User: What is the target, and where does the binder sit?

Advisor: It is a cupin type-2 domain-containing protein from Eubacteriales, possibly just one domain of it. The site spans several beta strands and neighbouring loops. All structures and binding outcomes here are computed, not measured.

User: Here is the target: MEKINVNDITEIMKRKALFTEGTMDSGILFYEPGETMTPHKHSNLDEIFYVISGKGIITIDGKDISIKEKDVMLSPHDESHGFTNDGDEKLVILQIKNTFVK

And the starting nanobody, numbered sequentially like the target: QVQLQESGGGLVQAGGSLRLSCAASERTLSRAWFGWFRQGPGKEREFAAAIYWRTGGAYYADSVKGRFTISRDNDKNTVYLQMNSLKPDDTAVYYCAATGGGGFVSARNPESYTYWGQGTQVTVSS

Structure prediction before any mutation:
């Protein structure tokens, strides 16, 4: 069993890798105010995002949707997604990916 | 291709105000950050303010927070920088910029910006 508390992550970084087991991968995404990951998609994996803290925008297939603490999102393969922190607080997101063979 | 043209610079006394404008040539930047950067005499270019075009979310450097306001007008495809309570240290060439590439973008980082205006001089006299 491996465990980490996100509040114990003190490094200044964009993504902290957490756990990888088989086809499953996880990490924590950090967006400071004014940061964007432009939309991108994957043909071979699905993703779940959980907003740990903060708020911002997820861009899904050309639509901007507000996100906030405790929002849970599924981004399946072939769906474009990106994140923007257009606010004044840090946005922290759990990312879980599952890779598959079609 | 986006072209950016700044205007509204000039000479102003300390404590005064100026409004800068940045006109964009095309409406291809709906998911872009627009930023104002400035370069004072003998200094490197530094971040002042940025706005996320689609939502109007704004972000400021600590040195201008509370004195400068960034805004945009969708119909005119224009970004504004309202500068109040100006100080001699605000003297600089002010550049408008817009992001345009893919990947990770930081609105405070000039390397994230693809399109740049030619700059407009702001001089604040004591």
């Amino acid at each position: 069993m491996e465990k980490i508390n996100v509040n114990d992550i003190t490094e200044i970084m964009k993504r902290k890798a957490l756990f990888t087991e088989g086809t499953m991968d996880s990490g924590i995404l950090f967006y400071e105010p004014g940061e964007t990951m432009t939309p991108h998609k994957h043909s071979n994996l699905d993703e779940i995002f959980y907003v740990i803290s903060g708020k911002g925008i997820i861009t899904i297939d050309g639509k901007d949707i507000s996100i906030k603490e405790k929002d849970v999102m599924l981004s399946p393969h072939d769906e474009s997604h990106g994140f923007t922190n257009d606010g004044d607080e840090k946005l922290v997101i759990l990312q879980i990916k599952n890779t598959f063979v079609k | 291709q986006v072209q950016l043209q700044e205007s509204g610079g000039g000479l102003v006394q300390a404590g005064g105000s100026l409004r800068l404008s940045c006109a964009a040539s095309e409406r291809t930047l709906s998911r872009a950050w627009f930023g104002w950067f400035r370069q004072g005499p003998g200094k490197e270019r530094e971040f002042a303010a940025a706005i996320y075009w689609r939502t109007g979310g704004a972000y400021y450097a600590d040195s201008v927070k509370g004195r400068f306001t960034i805004s945009r007008d969708n119909d005119k495809n224009t970004v504004y920088l309202q500068m109040n309570s100006l100080k001699p240290d605000d003297t600089a060439v002010y550049y408008c910029a817009a992001t345009g590439g893919g990947g990770f973008v930081s609105a405070r980082n000039p390397e994230s910006y693809t399109y740049w205006g030619q700059g407009t001089q702001v001089t604040v006299s004591s």

In the first trial, should p.Gly103Arg + p.Ala107Asp be avoided?

Advisor: Yes, predicted binding drops sharply against the parent, the best design so far. Both binder residues lie in CDR3 and make backbone hydrogen bonds, Gly103 to target Thr38 and Ala107 to target Gly34. The variant has no reliable placement; larger, charged side chains may disturb this strand-like pairing.

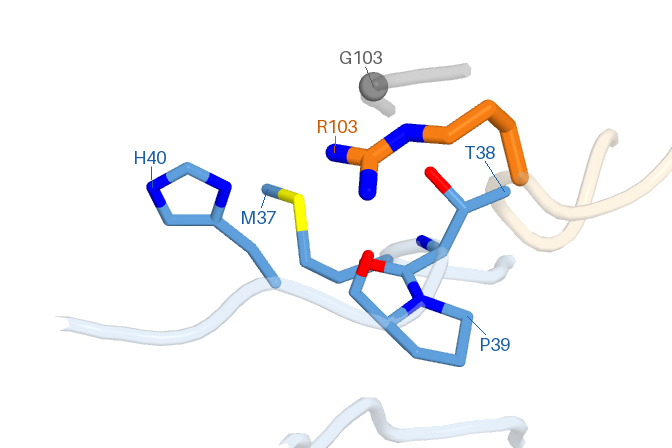
p.Gly103Arg overlaid on the parent's pose near target Met37, Thr38 and Pro39, with the old side chain gray, the new orange and the target blue. The close-ups each come from a single predicted structure, whose polar contacts are dashed; the description keeps to bonds found in a majority of the models.

User: Does p.Thr55Trp + p.Val105Ala make it a weaker binder?

Advisor: Yes, much weaker in the prediction, with no dependable pose. In CDR2, Thr55 touches target Ile57 and hydrogen-bonds to target Asp86, a bond tryptophan may not preserve. Val105 pairs with target Thr36 through its backbone, and alanine favors strand geometry less.

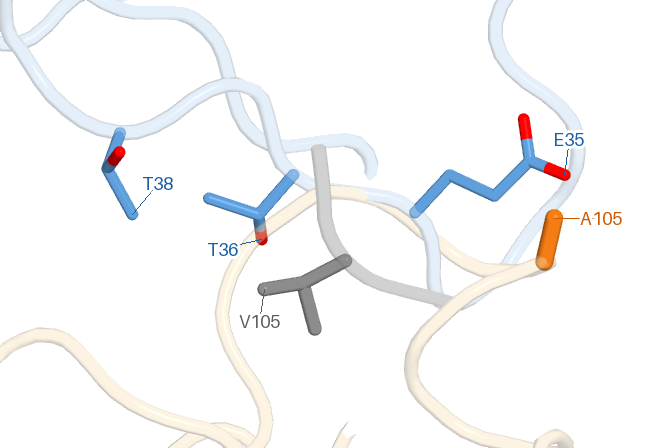
p.Val105Ala overlaid on the parent's pose near target Glu35, Thr36 and Thr38.

User: How should p.Gly102Arg + p.Gly103Ser rank against the parent?

Advisor: Below it in predicted binding. The binder's Gly102 only grazes target Thr38, while Gly103 bonds to it. Replacing both glycines may restrict the loop, but the variant's placement is too uncertain to tell.

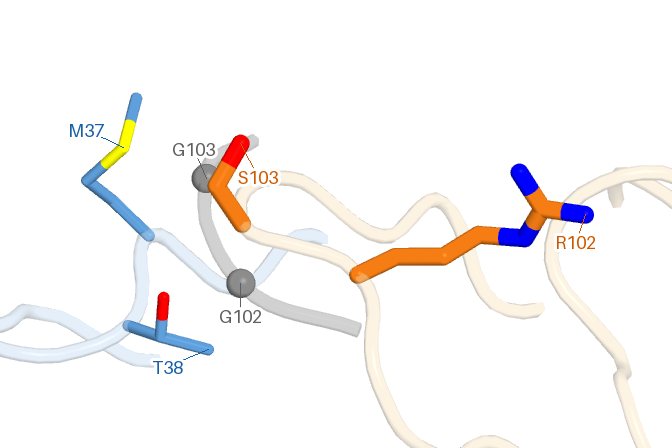
p.Gly103Ser and p.Gly102Arg near target Met37 and Thr38.

User: Would p.Gly57Leu + p.Ala107Pro be a stronger or weaker candidate?

Advisor: Far weaker, the prediction suggests, and its pose is unresolved. CDR2's Gly57 only brushes target Asp86. Proline lacks an amide hydrogen and constrains the backbone, so it may spoil Ala107's pairing with target Gly34.

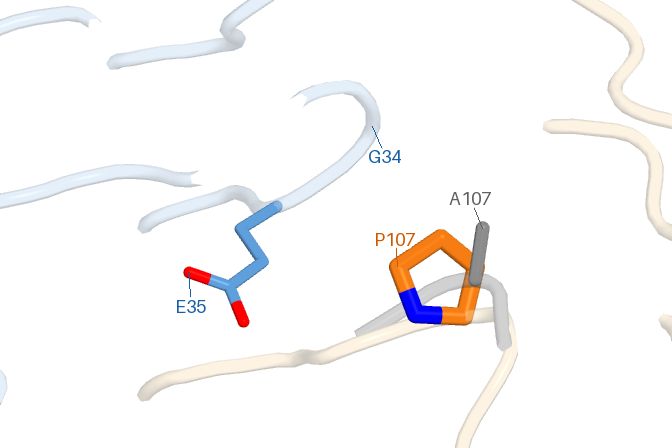
p.Ala107Pro near target Gly34 and Glu35.

User: With p.Phe104Leu + p.Val105Ser, would binding get stronger?

Advisor: No, it is predicted to weaken greatly, with no settled pose. The binder's Phe104 nestles among target Lys14, Tyr31, Glu35 and Met37. Leucine stays hydrophobic but lacks the flat ring, and serine may support the neighbouring backbone pairing less well than valine.

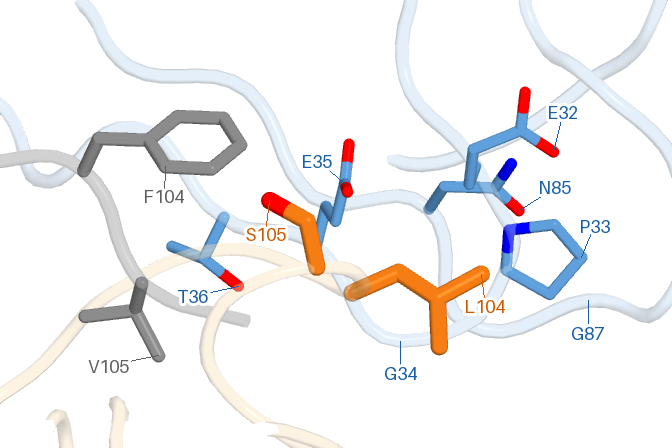
p.Phe104Leu and p.Val105Ser overlaid on the parent's pose near target Gly34, Glu35 and Thr36.

User: Is p.Tyr59Asp + p.Phe104Ala tighter or looser than the parent?

Advisor: Much looser, as modelled, and not reliably placed. Two binder rings disappear: CDR2's Tyr59, which rests against target Pro33, and Phe104. The short replacements probably bury too little surface.

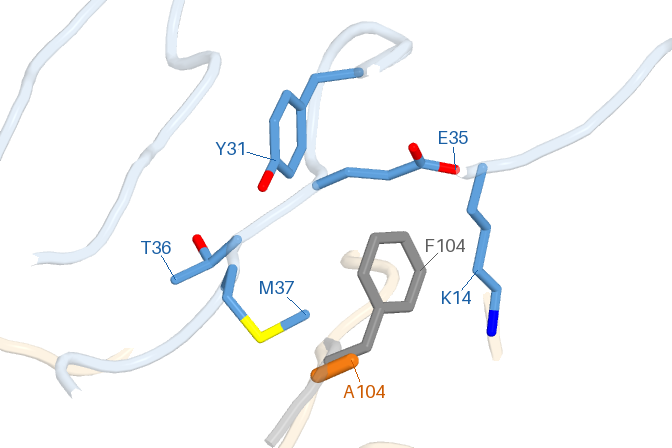
p.Phe104Ala overlaid on the parent's pose near target Lys14, Tyr31, Glu35 and Met37.

User: Should p.Trp33Ser + p.Phe104Asp + p.Val105Lys be avoided?

Advisor: Yes, predicted binding falls steeply and no clear pose emerges. CDR1's Trp33 touches target Gly34, Thr84 and Asp86 and hydrogen-bonds to target Thr36; serine is probably too small to substitute. Aspartate also brings negative charge to a position beside target Glu35.

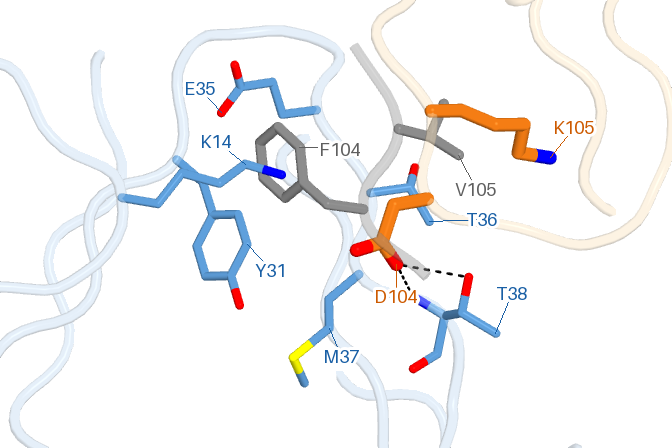
p.Phe104Asp and p.Val105Lys near target Lys14, Tyr31, Glu35 and Thr36.

User: Does p.Arg54Ser + p.Gly103His + p.Ser106Leu weaken binding?

Advisor: Yes, greatly, by prediction. Serine cannot keep the salt bridge from CDR2's Arg54 to target Asp64. In CDR3, bulk arrives at Gly103 and at Ser106, which skims target Gly34 and Glu35. With the pose uncertain, no single cause stands out.

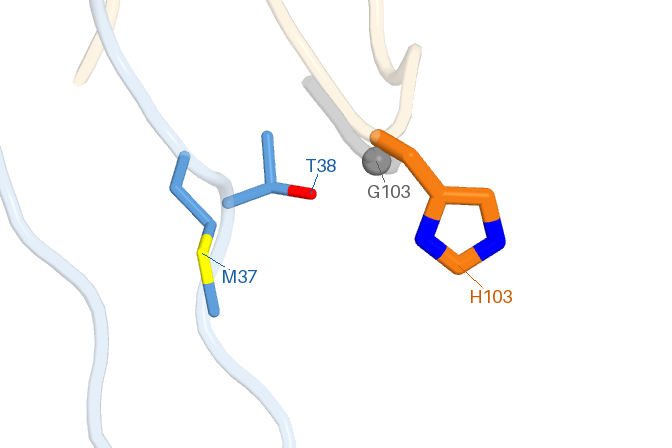
p.Gly103His near target Met37 and Thr38.

User: Where does p.Thr55His + p.Gly57Lys + p.Gly102Ala rank?

Advisor: About level with the parent in predicted binding, so the parent stays. The binder's His55 keeps contact with target Ile57 but loses the bond to target Asp86. Lys57 lies against that aspartate and forms a salt bridge with target Asp88, while Ala102 still only grazes target Thr38. The binder's Tyr59 gains bonds to the target backbone, but its Trp33 and Tyr52 leave target Asp86. Gains and losses seem to cancel.

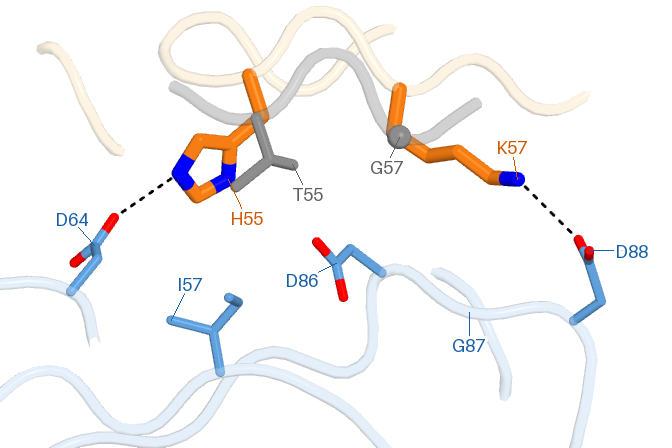
p.Thr55His and p.Gly57Lys near target Ile57, Asp86 and Asp88.

User: Is p.Arg54Lys + p.Phe104Val a stronger or weaker candidate?

Advisor: Far weaker, as computed, with no trustworthy pose. Lysine keeps the charge facing target Asp64, though with different geometry. Valine probably cannot span the target surface that the binder's Phe104 covers.

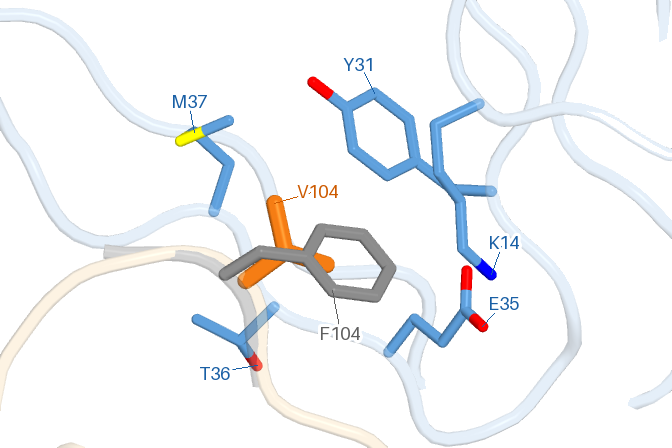
p.Phe104Val near target Lys14, Tyr31, Glu35 and Met37.

User: If the binder carried p.Trp33Ser + p.Tyr59Trp + p.Phe104Tyr, would binding strengthen?

Advisor: No, a large weakening is predicted, and the pose is indeterminate. Tryptophan enlarges the ring beside target Pro33, and tyrosine adds just a hydroxyl to the binder's Phe104. Since Trp33 goes too, this says little about either aromatic swap.

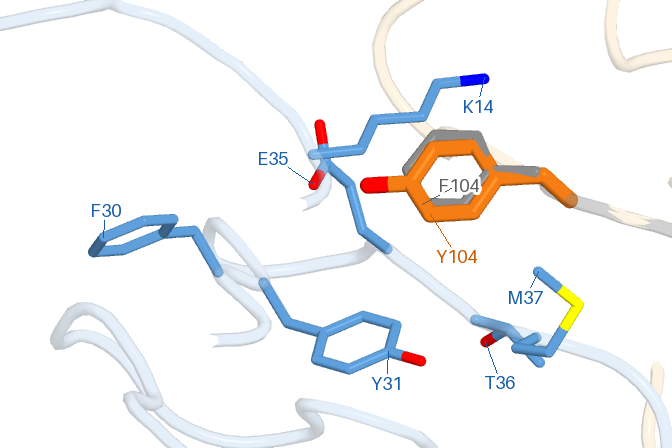
p.Phe104Tyr near target Lys14, Tyr31, Glu35 and Met37.

User: Is p.Phe104Pro + p.Val105Trp tighter or looser?

Advisor: Much looser in the prediction, without a credible placement. Proline removes the binder's aromatic ring and may kink CDR3 just before its backbone bond to target Thr36, where tryptophan may be too bulky.

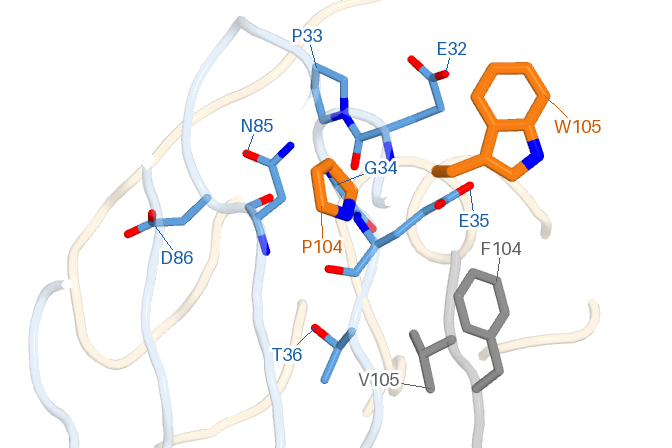
p.Phe104Pro and p.Val105Trp overlaid on the parent's pose near target Gly34, Glu35 and Thr36.

User: Should p.Phe104Arg + p.Val105His + p.Ala107Asn be avoided?

Advisor: Yes, predicted binding drops, and the pose is doubtful. Three nonpolar binder residues along target Gly34 to Met37 turn polar. Arginine could pair with target Glu35, but might be repelled by target Lys14.

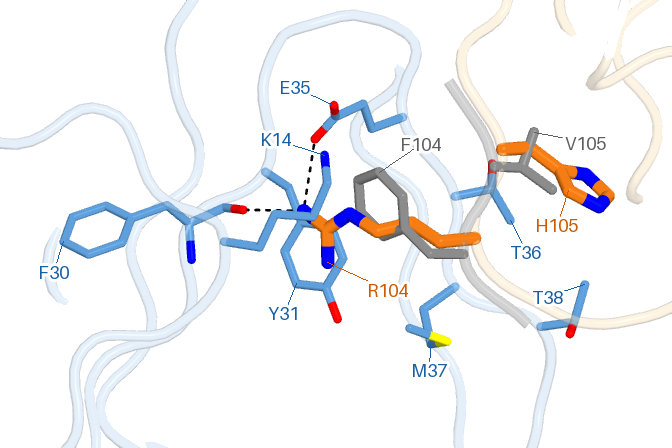
p.Phe104Arg and p.Val105His near target Lys14, Glu35, Thr36 and Met37.

User: Does p.Tyr52Asn + p.Thr55Lys + p.Gly57Leu make a weaker binder?

Advisor: Yes, far weaker as modelled, with no firm placement. CDR2's Tyr52 leans on target Thr84 and Asp86, and asparagine probably covers less of them. Lysine could complement that aspartate, but any benefit is hidden in this combination.

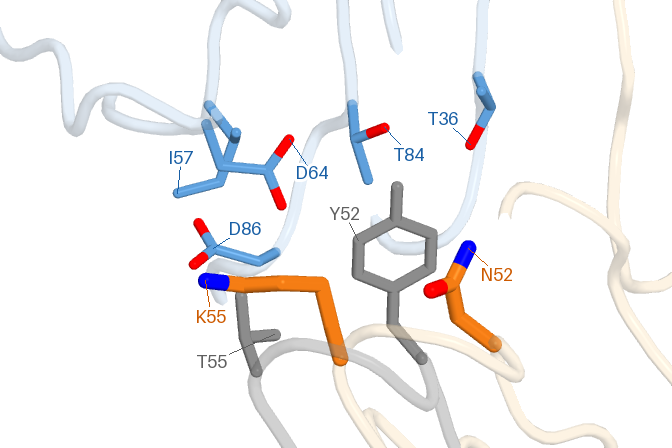
p.Thr55Lys and p.Tyr52Asn near target Ile57, Thr84 and Asp86.

User: How should p.Tyr52Phe + p.Thr55Arg + p.Val105Ile rank?

Advisor: Above the parent in predicted binding, and it becomes the new parent. The binder's Phe52 keeps tyrosine's contacts and adds target Ile57. Arg55 still touches that isoleucine, hydrogen-bonds to target Ser66 and forms a salt bridge with target Asp86. Ile105, branched like valine but larger, keeps the backbone bond and adds packing against target Thr36 and Thr38. The binder's Tyr59 also bonds to the backbone of target Asn85 and Asp86. The three mutations share the credit.

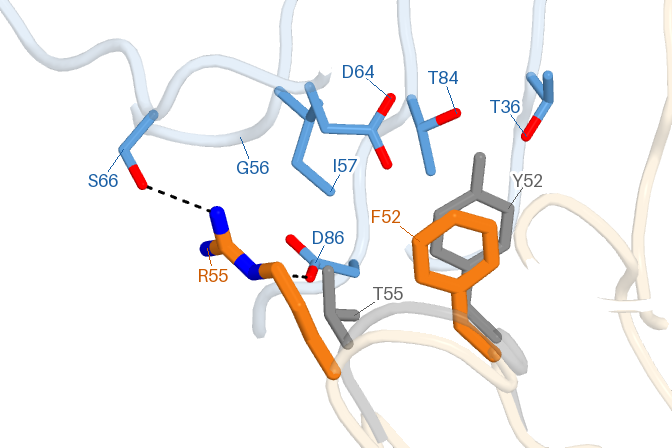
p.Thr55Arg and p.Tyr52Phe near target Ile57, Ser66, Thr84 and Asp86.

User: Would p.Arg31Tyr + p.Gly103Asn be a stronger or weaker candidate?

Advisor: Neither; predicted binding is about equivalent, and the parent stays. CDR1's Arg31 touches target Thr59 and bonds to target Gly62's backbone; tyrosine trades that bond for contact with target Pro39. The binder's Asn103 keeps the backbone bonds to target Thr38, so glycine is not essential there. Elsewhere, the binder's Arg55 loses its salt bridge while Gly102 and Arg54 gain hydrogen bonds.

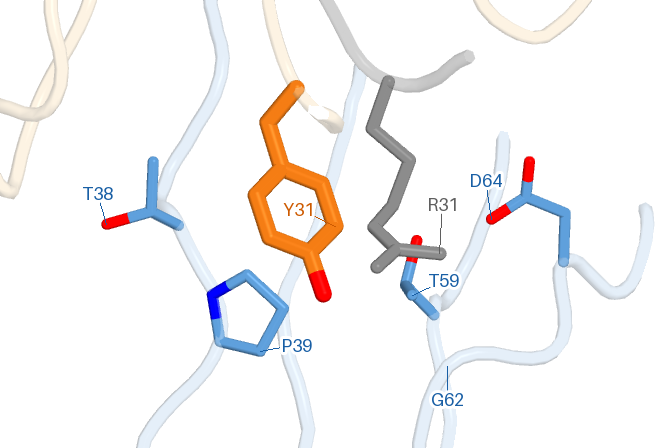
p.Arg31Tyr near target Pro39, Thr59 and Gly62.

User: With p.Arg31Lys + p.Phe52Arg + p.Arg55Asn, would binding get stronger?

Advisor: No, it is expected to weaken greatly, with no convincing pose. Lysine keeps the charge of the binder's Arg31. Likelier causes are a charge replacing the ring against target Ile57 and Thr84, and asparagine lacking arginine's reach toward target Ser66 and Asp86.

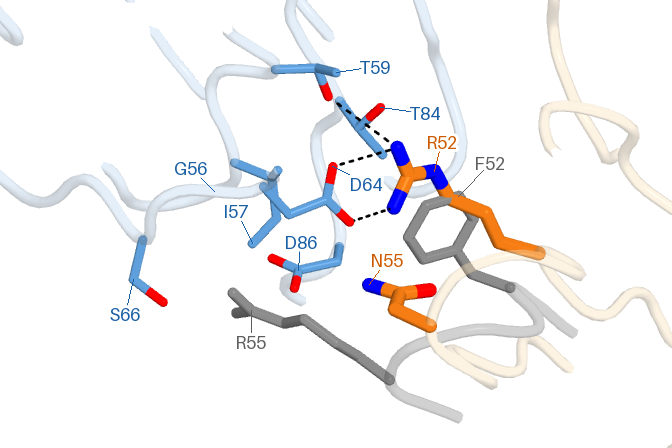
p.Phe52Arg and p.Arg55Asn near target Ile57, Ser66, Thr84 and Asp86.

User: Is p.Gly57Ala + p.Ser106Asn tighter or looser than the parent?

Advisor: Tighter, by prediction, and both mutations carry forward. The binder's Ala57 now rests against target Asp86, and Asn106 against target Glu35, although the binder's Trp33 loses touch with that aspartate. Modest enlargements seem to fill gaps where contact was marginal.

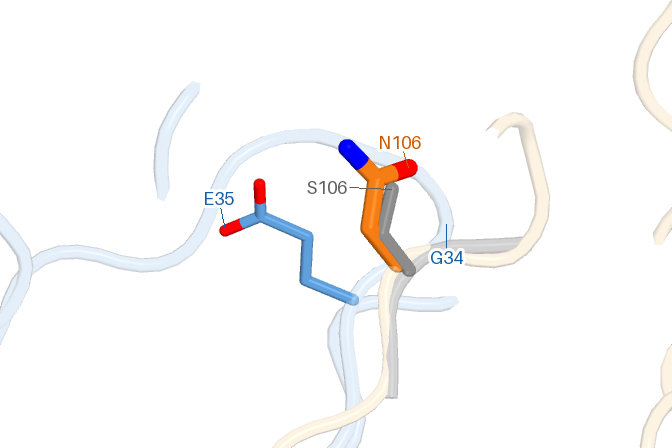
p.Ser106Asn near target Gly34 and Glu35.

User: Should p.Ser30Asn + p.Arg31Thr be avoided?

Advisor: No, it greatly boosts predicted binding and becomes the parent. CDR1 position 30 has no persistent target contact before or after, and Thr31 gives up arginine's contacts with target Thr59 and Gly62. The contacts do not explain the gain; the loop may simply adopt a better shape.

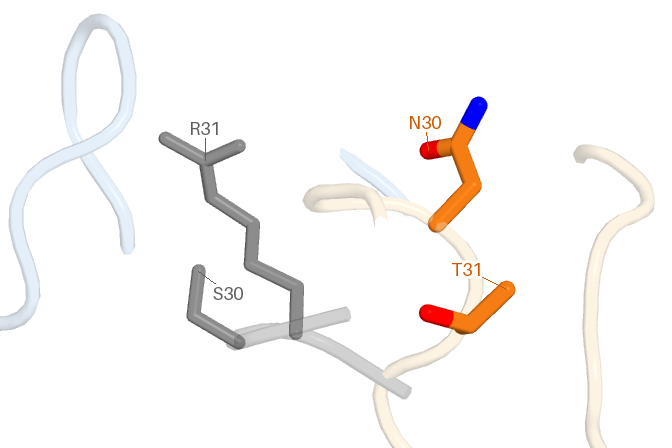
p.Arg31Thr and p.Ser30Asn, with the old binder overlaid on the new pose and no target residue close enough to draw.

User: Which design is best overall?

Advisor: This last one, predicted to bind far better than the start, with a confidently modelled interface: QVQLQESGGGLVQAGGSLRLSCAASERTLNTAWFGWFRQGPGKEREFAAAIFWRRGAAYYADSVKGRFTISRDNDKNTVYLQMNSLKPDDTAVYYCAATGGGGFINARNPESYTYWGQGTQVTVSS

It carries p.Ser30Asn + p.Arg31Thr + p.Tyr52Phe + p.Thr55Arg + p.Gly57Ala + p.Val105Ile + p.Ser106Asn.

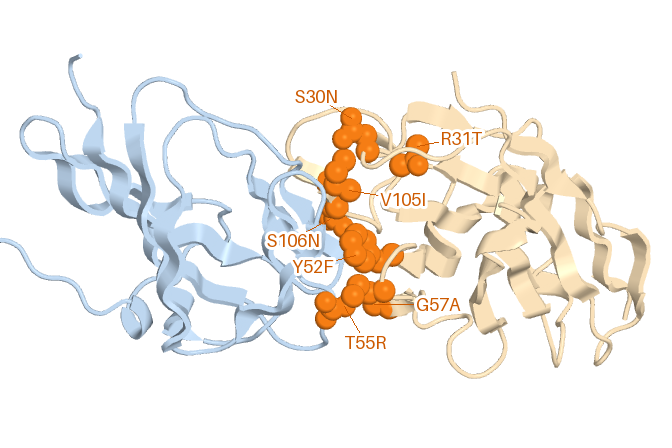
The final complex, with the target pale blue, the binder pale orange and side chains differing from the start as orange spheres.

User: What does this target want from a binder?

Advisor: The predictions favor a CDR3 whose backbone at 103, 105 and 107 pairs with target Thr38, Thr36 and Gly34. That stretch suits phenylalanine at 104, a branched hydrophobic residue at 105, asparagine at 106 and alanine at 107.

They also favor binder aromatics at 33, 52 and 59: tryptophan bonding to target Thr36, phenylalanine against target Ile57 and Thr84, and tyrosine bonding to the target backbone from Asn85 to Gly87. The binder's Arg54 pairs with target Asp64, its Arg55 reaches target Ser66, though without a salt bridge in the final model, and its Ala57 meets target Asp86. Binder positions 30 and 31 do best as asparagine and threonine, without steady contact.

The predictions argue against proline in the paired stretch, losing the binder's rings at 33 or 52, and replacing its Phe104, though each was tested only alongside other mutations.